Mutating a nanobody against an antirestriction protein

The target is an antirestriction protein from Desulfovibrio piger: MQIKDSIVAREAMMTSIIKHFGEVAPMVEHNVFSWMNFLSEDYDGGMWDYHELSNGGFYMTPPAGMYKVHQKGNMFCEVISAQLAGIIATYFSLYSLSLRDYEDAEFYYKYICLLNEYIDQLDPKSRKLVLSALD

The starting nanobody, numbered sequentially along its chain, is: QVQLAETGGGLVQPGGARTLSCAASESDADFIYAGWYRQAPGKPRELVAEISTKGSTLYGDSLKGRFTISRDNAANTVNLQMNNLAPEDTALYYCNAFLLPGGKFGNYWGQGTQVTVSS

Predicted starting complex, target first:
Amino acid sequence: MQIKDSIVAREAMMTSIIKHFGEVAPMVEHNVFSWMNFLSEDYDGGMWDYHELSNGGFYMTPPAGMYKVHQKGNMFCEVISAQLAGIIATYFSLYSLSLRDYEDAEFYYKYICLLNEYIDQLDPKSRKLVLSALD
Amino acid sequence: QVQLAETGGGLVQPGGARTLSCAASESDADFIYAGWYRQAPGKPRELVAEISTKGSTLYGDSLKGRFTISRDNAANTVNLQMNNLAPEDTALYYCNAFLLPGGKFGNYWGQGTQVTVSS
């Protein structure tokens, strides 16, 4: 396993997300929440965690637990861990921002690529679930 | 073809109020988020407000609590209530939404509605 996944301490969360996204950090975070709201009816808010990846990537996870994720666009519907749900919601947030903020699309694609590298190292079952939701 | 239609723009006196409304042409389209942006001449486009499916909101820094975004489920619109308008609020206001019409995600912009605050 090449890429390490570190949960950001609470006192460092603001510094972490601003390091990655600067002035658009609140928008990135809000879009992750919006995607999670869309993807899972049993998501009910709560304290999220930030993850720093050793390749320079970043993603967020909802409160620990299992989530029924229903991606209505491709009919994916599975109960998955908070980690996988967070990867999917973060991926979709970056993707949708790349389509809205076209002048910054390369910036968002950088983070999508870093997240794809992490997805590729997940165990085969988890990787298949994530890729199926994103398809 | 999904289109976003803005209504509610026009000329308003300083201190006045306006409600902008945004509707998608397909009433059954799910949205992930929707919101309002504005662009004054010679300035970059800026976020005014955004709302998620479950009602969480994000506001732009320059609004000082004068604007409120909401969803009207009966009318199936995303509305921007603007209060205490000032000349600096003069801009072309755009609706933006990320939607799932017919099973494919897409980002959509309206044509914009002009709000002009005259002195």

All structures and binding outcomes here are computed predictions, not measurements.

Trial 1. The mutation is phenylalanine 31 to histidine, in the binder's CDR1, where Phe31 only grazes the target's Phe38. The variant's predicted affinity is far lower than that of the starting design, which remains the template, the best design so far. No reliable pose emerges. So faint a contact does not explain the loss, though Phe31 may support the shape of its own loop.

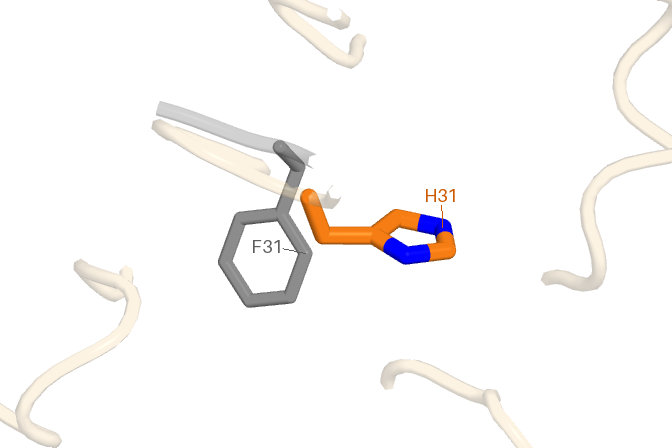
Phenylalanine 31 to histidine, overlaid on the template's pose, with the old side chain gray and the new one orange; target residues, blue in close-ups, are too distant to appear. Throughout, dashed lines are the polar contacts of just the one model drawn; the text goes by what most predictions agree on, which may be fewer bonds.

Trial 2. Phenylalanine 105 to tyrosine alters a CDR3 ring that rests against the target's Trp35, Phe38, Gln71 and Phe92. This variant is predicted to bind more strongly and becomes the template. Tyr105 keeps the first three contacts, trades Phe92 for Gly73 and forms a hydrogen bond with Gln71. Tyrosine probably suits a site where an aromatic patch borders a polar side chain, since it offers both a ring and a hydroxyl.

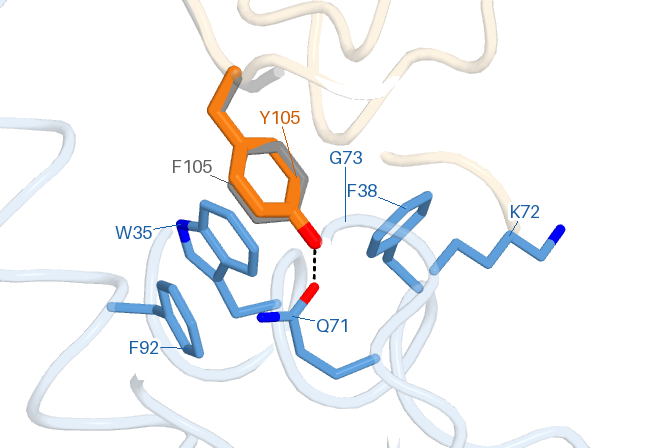
Phenylalanine 105 to tyrosine, with target residues Trp35, Phe38, Gln71 and Phe92.

Trial 3. Lysine 54 to asparagine in CDR2 is paired with asparagine 96 to glutamate in CDR3. Lys54 lies along the target's Asn37 and hydrogen-bonds to the backbone of Ser40 and Tyr43, while Asn96 touches and hydrogen-bonds to the target's Arg100. The pair makes for a much worse predicted binder, with no dependable pose. Asparagine may be too short to reach the backbone as lysine does, but either mutation could be responsible.

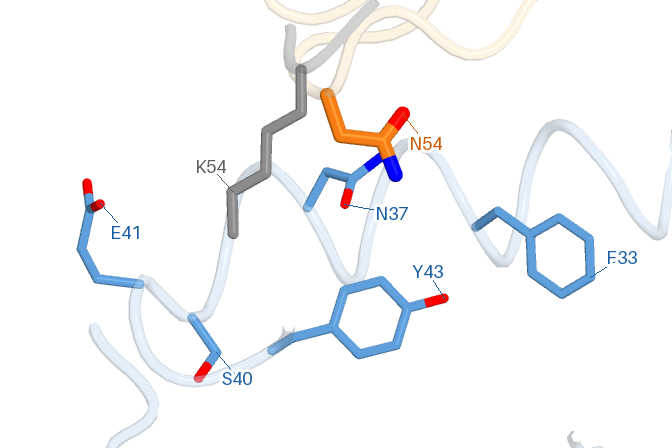
Lysine 54 to asparagine, overlaid on the template's pose, near target residues Asn37, Ser40 and Tyr43.

Trial 4. Isoleucine 32 to tryptophan in CDR1 comes with phenylalanine 98 to proline in CDR3. Ile32 contacts the target's Ser34, Trp35 and Phe38, and Phe98 contacts its Trp35, Ser96 and Leu99. By the model's reckoning, the variant is a far weaker binder than the template, and its placement is uncertain. Tryptophan could crowd a snug site, while proline removes a broad ring and constrains the backbone. The trial cannot separate these effects.

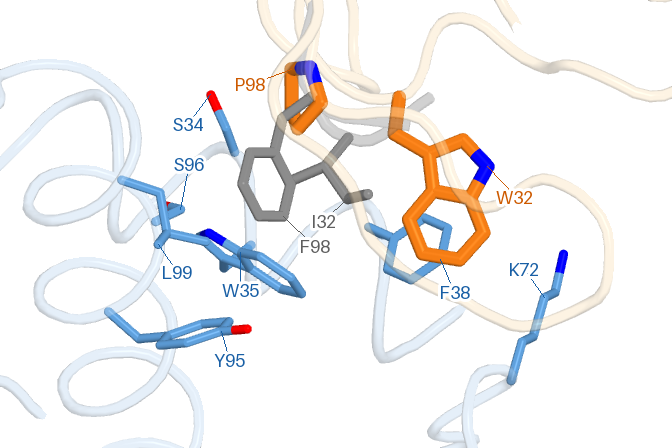
Isoleucine 32 to tryptophan and phenylalanine 98 to proline, overlaid on the template's pose, with target residues including Trp35, Phe38 and Leu99.

Trial 5. The mutations are aspartate 30 to glutamate in CDR1 and asparagine 107 to serine in CDR3. Asp30 forms a salt bridge with the target's Lys72, and Asn107 sits against its Leu99 and Arg100. The predicted effect on binding is strongly negative. Glu30 keeps the bridge and adds contact with Phe38, but Ser107 scarcely reaches its partners, and the binder's Tyr33 loses a hydrogen bond to the target's Ser96. Thinner packing at 107 is a plausible cause, though it is not tested alone.

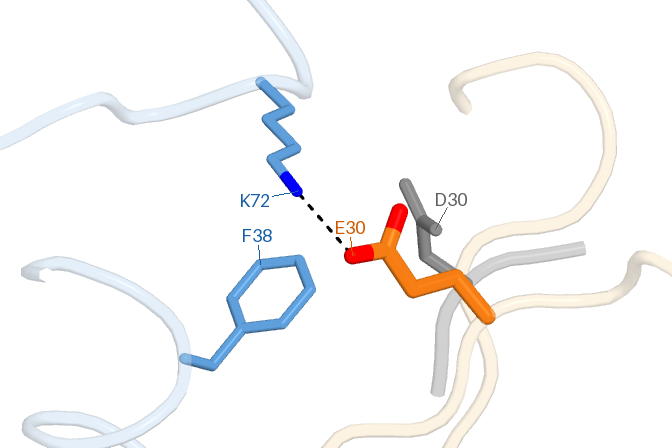
Aspartate 30 to glutamate, with target residues Phe38 and Lys72.

Trial 6. Aspartate 30 to asparagine replaces the charged partner of the target's Lys72 with a neutral group of similar shape. The variant's computed affinity is far below the template's, and no trustworthy pose is found. An amide cannot form a salt bridge, so this template may depend on the charge pair.

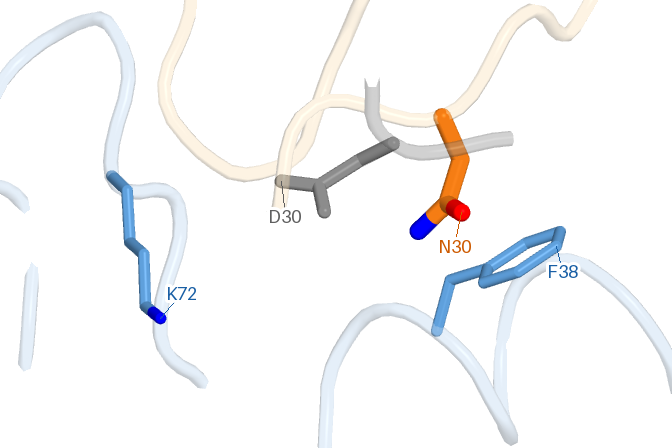
Aspartate 30 to asparagine, beside target residues Phe38 and Lys72.

Trial 7. Serine 52 to aspartate changes a CDR2 residue that touches the target's Ser34 and hydrogen-bonds to its Asn37. This variant is predicted to bind much more strongly and becomes the template. Asp52 packs against and hydrogen-bonds to both residues, probably because a carboxylate can accept bonds from two neighboring donors on the helix.

Nearby, the binder's Lys54 gains a hydrogen bond to the backbone of the target's Glu41, and Thr57 gains a backbone hydrogen bond to the target's His30. The binder's Glu50 loses its bond to His30, and Ile32 and Tyr33 lose touch with Ser34. The benefit may therefore come partly from CDR2 settling differently.

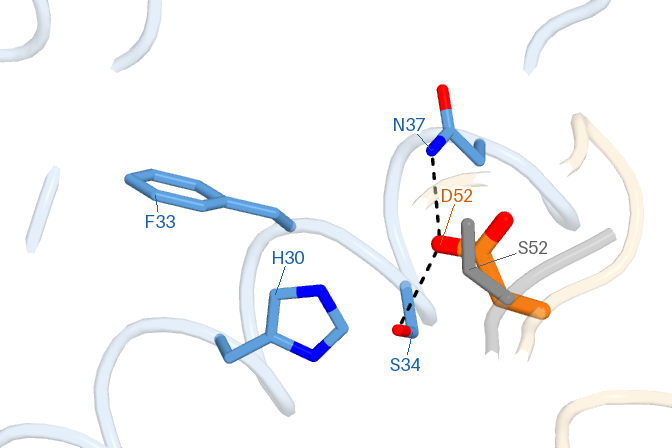
Serine 52 to aspartate, with target residues His30, Phe33, Ser34 and Asn37.

Trial 8. Isoleucine 32 to valine is combined with proline 101 to tyrosine. Ile32 now rests on the target's Trp35 and Phe38, while Pro101, in CDR3, has no lasting target contact. The pair makes for a better predicted binder, and both mutations enter the template. Val32 keeps both aromatic partners, Tyr101 makes no consistent contact, and the binder's Phe98 newly reaches the target's Tyr95. A smaller side chain or a freer CDR3 backbone might improve the fit, but neither mutation can be credited alone.

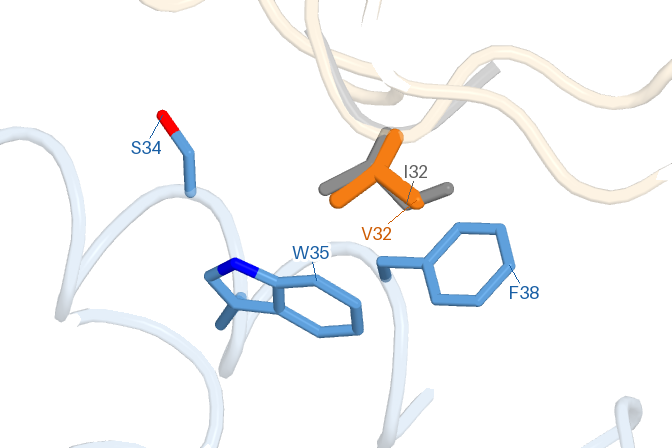
Isoleucine 32 to valine, with target residues Ser34, Trp35 and Phe38.

Trial 9. Glycine 103 to serine adds a side chain where CDR3 just brushes the target's Gly73. In the model, the variant is about as good a binder as the template, which is kept. Ser103 makes the same marginal contact, suggesting room for a small side chain but little for it to engage.

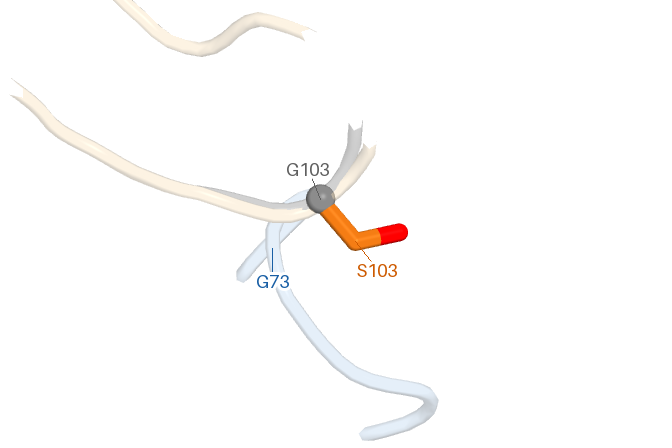
Glycine 103 to serine, beside the target's Gly73.

Trial 10. Tyrosine 33 to methionine replaces a CDR1 ring that lies against the target's Asn31 and Ser96 and hydrogen-bonds to the latter. The predicted effect on binding is roughly neutral, so Tyr33 stays. Met33 keeps Asn31 and exchanges Ser96 for Trp35. The hydrogen bond appears dispensable when a long hydrophobic side chain supplies other packing.

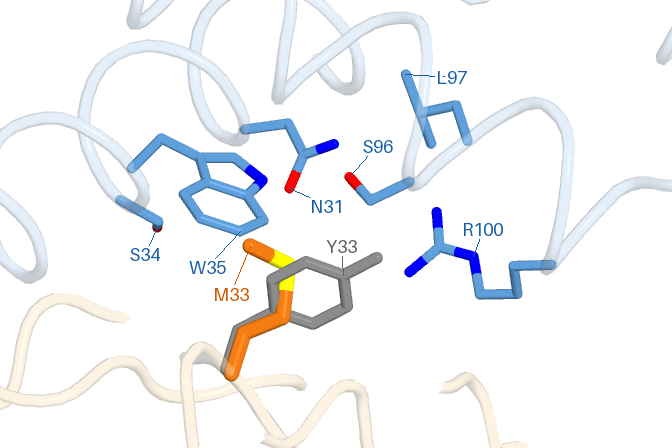
Tyrosine 33 to methionine, with target residues including Asn31, Trp35 and Ser96.

Trial 11. Glycine 103 to threonine puts a branched residue at the point of light contact with the target's Gly73. Predicted affinity is about the same, and the template is unchanged. Thr103 still only skims Gly73. The binder's Asp30 and Leu100 pick up the target's Phe38 while Tyr105 loses Gly73, shifts that seem to bring no net benefit.

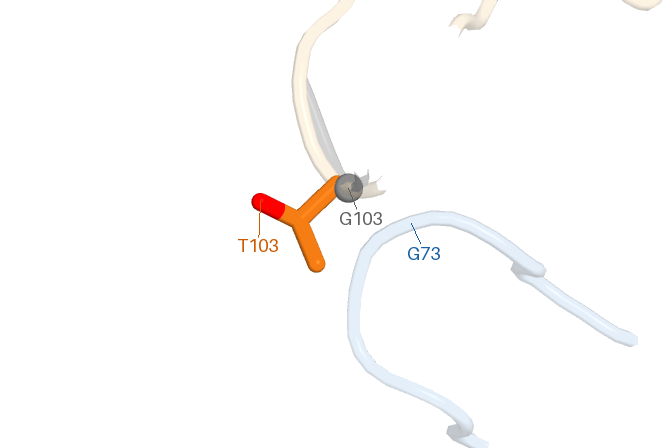
Glycine 103 to threonine, beside the target's Gly73.

Trial 12. Tyrosine 33 to proline changes the residue that contacts the target's Asn31 and bonds to its Ser96. This variant is expected to bind more weakly than the template. Pro33 hardly reaches Asn31 and leaves Ser96 behind. Methionine also gives up the hydrogen bond, so the likelier cause is lost packing, perhaps together with proline's restriction of the backbone.

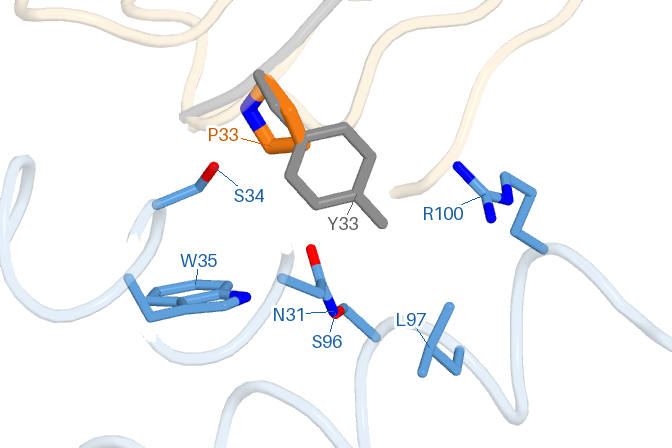
Tyrosine 33 to proline, with target residues including Asn31, Trp35 and Ser96.

Trial 13. Leucine 58 to isoleucine reshapes a CDR2 side chain that leans on the target's Met27 and His30. The mutation makes for an essentially unchanged binder in the prediction, and Leu58 stays. Ile58 holds both contacts, and the binder's framework Leu47 gains one with Met27. This patch apparently accepts either branching of a medium-sized hydrophobic residue.

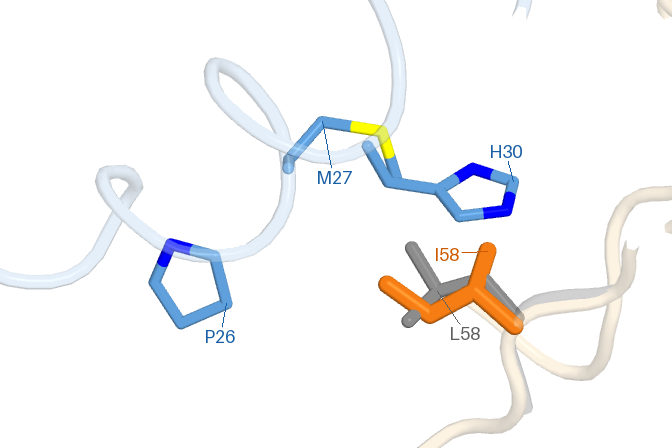
Leucine 58 to isoleucine, with target residues Pro26, Met27 and His30.

Trial 14. Tyrosine 33 to asparagine accompanies lysine 54 to histidine. Tyr33 contacts the target's Asn31 and Ser96, while Lys54 runs past its Asn37 to bond with the backbone of Ser40, Glu41 and Tyr43. By the model's reckoning, the variant is a weaker binder than the template.

Asn33 hydrogen-bonds to Asn31, and His54 touches and bonds to Asn37, but the links to Ser96 and the loop backbone disappear. The binder's Asp52 also loses packing with Asn37 and Thr57 its bond to His30, although Asp30 gains contact with Phe38. The new bonds seem not to repay the lost reach, though the cost cannot be assigned to one mutation.

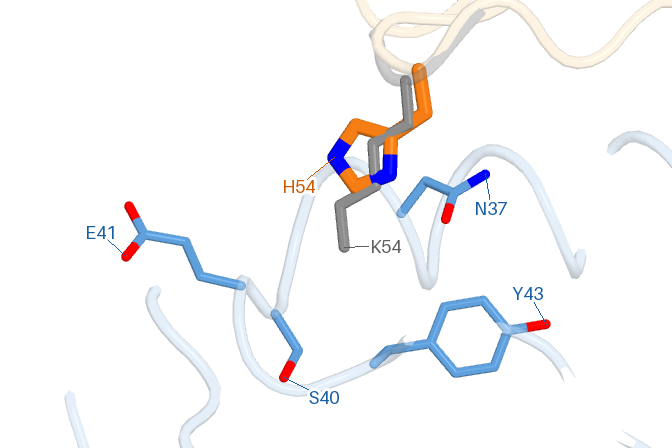
Lysine 54 to histidine, with target residues Asn37, Ser40, Glu41 and Tyr43.

Trial 15. Lysine 54 to glutamine is made with asparagine 107 to methionine. Lys54 bonds to the target's loop at Ser40, Glu41 and Tyr43, and Asn107 adjoins its Leu99 and Arg100. The computed effect on binding is strongly negative, and the pose is unresolved. Glutamine lacks lysine's charged tip, which suits backbone carbonyls, and methionine may fit poorly beside Arg100. Either could account for the result.

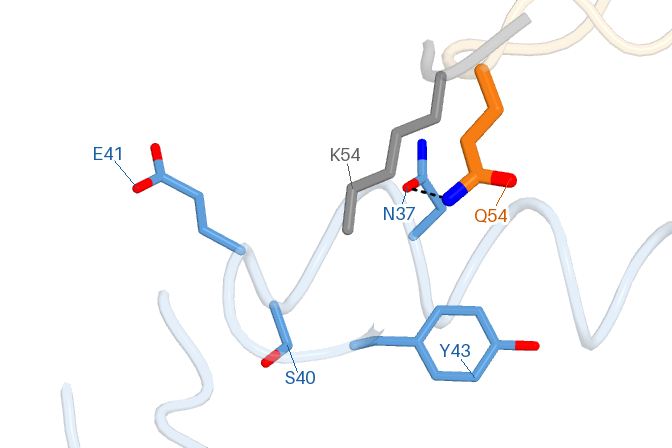
Lysine 54 to glutamine, with target residues Asn37, Ser40, Glu41 and Tyr43.

Trial 16. Leucine 58 to arginine brings a positive charge to the position that meets the target's Met27 and His30. The variant's predicted affinity is far lower than the template's, with no convincing pose. Since isoleucine is tolerated, arginine's length and charge probably conflict with this largely nonpolar contact.

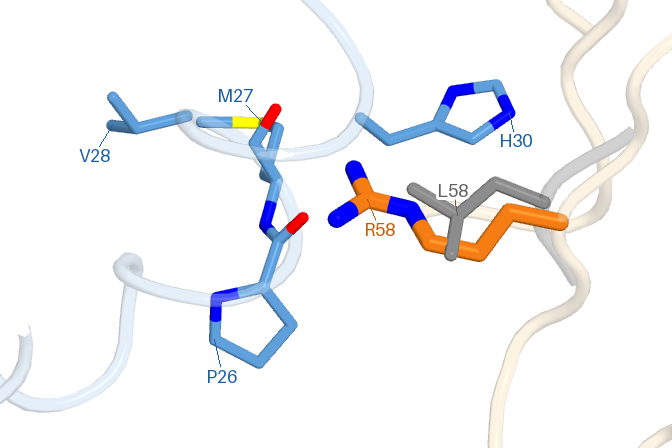
Leucine 58 to arginine, overlaid on the template's pose, near target residues Pro26, Met27 and His30.

Trial 17. Aspartate 30 to asparagine is tried on the current template, where Asp30 only grazes the target's Phe38 and Lys72. This variant is predicted to bind about as strongly as the template, which is retained. Asn30 keeps just a faint contact with Phe38. Unlike in trial 6, there is no salt bridge to lose, which may explain the difference. A mutation's effect can change as the rest of the binder changes.

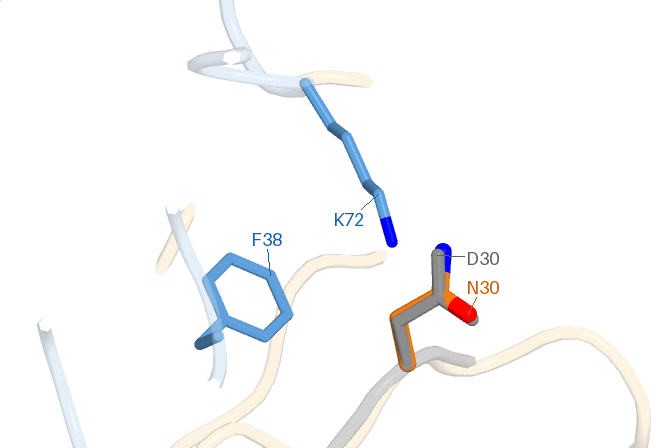
Aspartate 30 to asparagine, with target residues Phe38 and Lys72.

Trial 18. Phenylalanine 31 to methionine is paired with phenylalanine 98 to tyrosine. Phe31 brushes the target's Phe38, whereas Phe98 nestles among its Trp35, Tyr95, Ser96 and Leu99. The pair makes for a far worse predicted binder that cannot be placed reliably. A hydroxyl may be unwelcome in this mostly hydrophobic site, but trial 1 shows that replacing Phe31 alone can be costly, so the cause remains open.

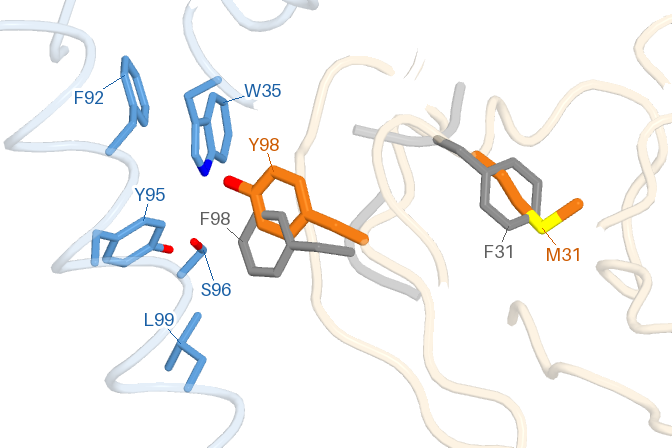
Phenylalanine 98 to tyrosine and phenylalanine 31 to methionine, overlaid on the template's pose, with target residues including Trp35, Tyr95 and Leu99.

The best design is the template from trial 8, carrying Val32, Asp52, Tyr101 and Tyr105. It has a confidently modelled interface and is predicted to bind far more strongly than the starting nanobody.

Its sequence is: QVQLAETGGGLVQPGGARTLSCAASESDADFVYAGWYRQAPGKPRELVAEIDTKGSTLYGDSLKGRFTISRDNAANTVNLQMNNLAPEDTALYYCNAFLLYGGKYGNYWGQGTQVTVSS

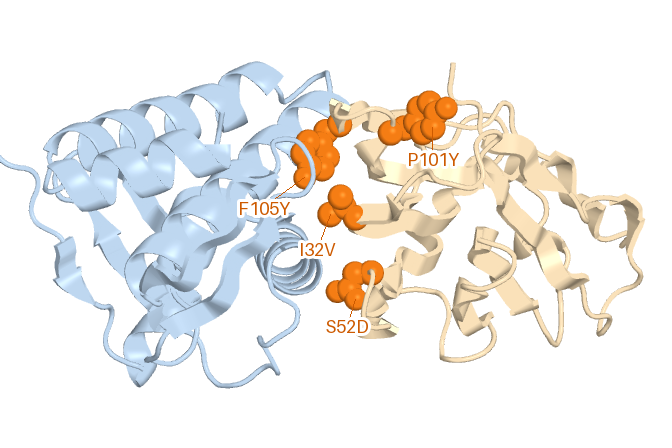
The final complex, with the target pale blue, the binder pale orange and the mutated side chains as orange spheres.

Against this target, the predictions favor hydrophobic packing flanked by well-placed hydrogen bonds. The binder's Val32, Phe98 and Tyr105 cover the target's aromatic patch around Trp35 and Phe38, with Tyr105 also bonding to Gln71. In CDR2, aspartate is favored at 52, facing the target's Ser34 and Asn37, and lysine at 54 reaches the backbone of the following loop. Position 58 suits leucine or isoleucine, and position 33 a large residue such as tyrosine or methionine. The binder's Tyr37, Glu50, Asn96, Asn107 and Trp109 surround the target's Arg100, though none is tested alone.

The predictions argue against proline at 33, arginine at 58 and histidine at 31. Every variant replacing Lys54, Phe98 or Asn107 also fares worse, so these are prudent to keep, although each such variant carries a second mutation. Small polar residues at 103 offer no predicted gain, and the charge at 30 seems to matter only while it pairs with the target's Lys72.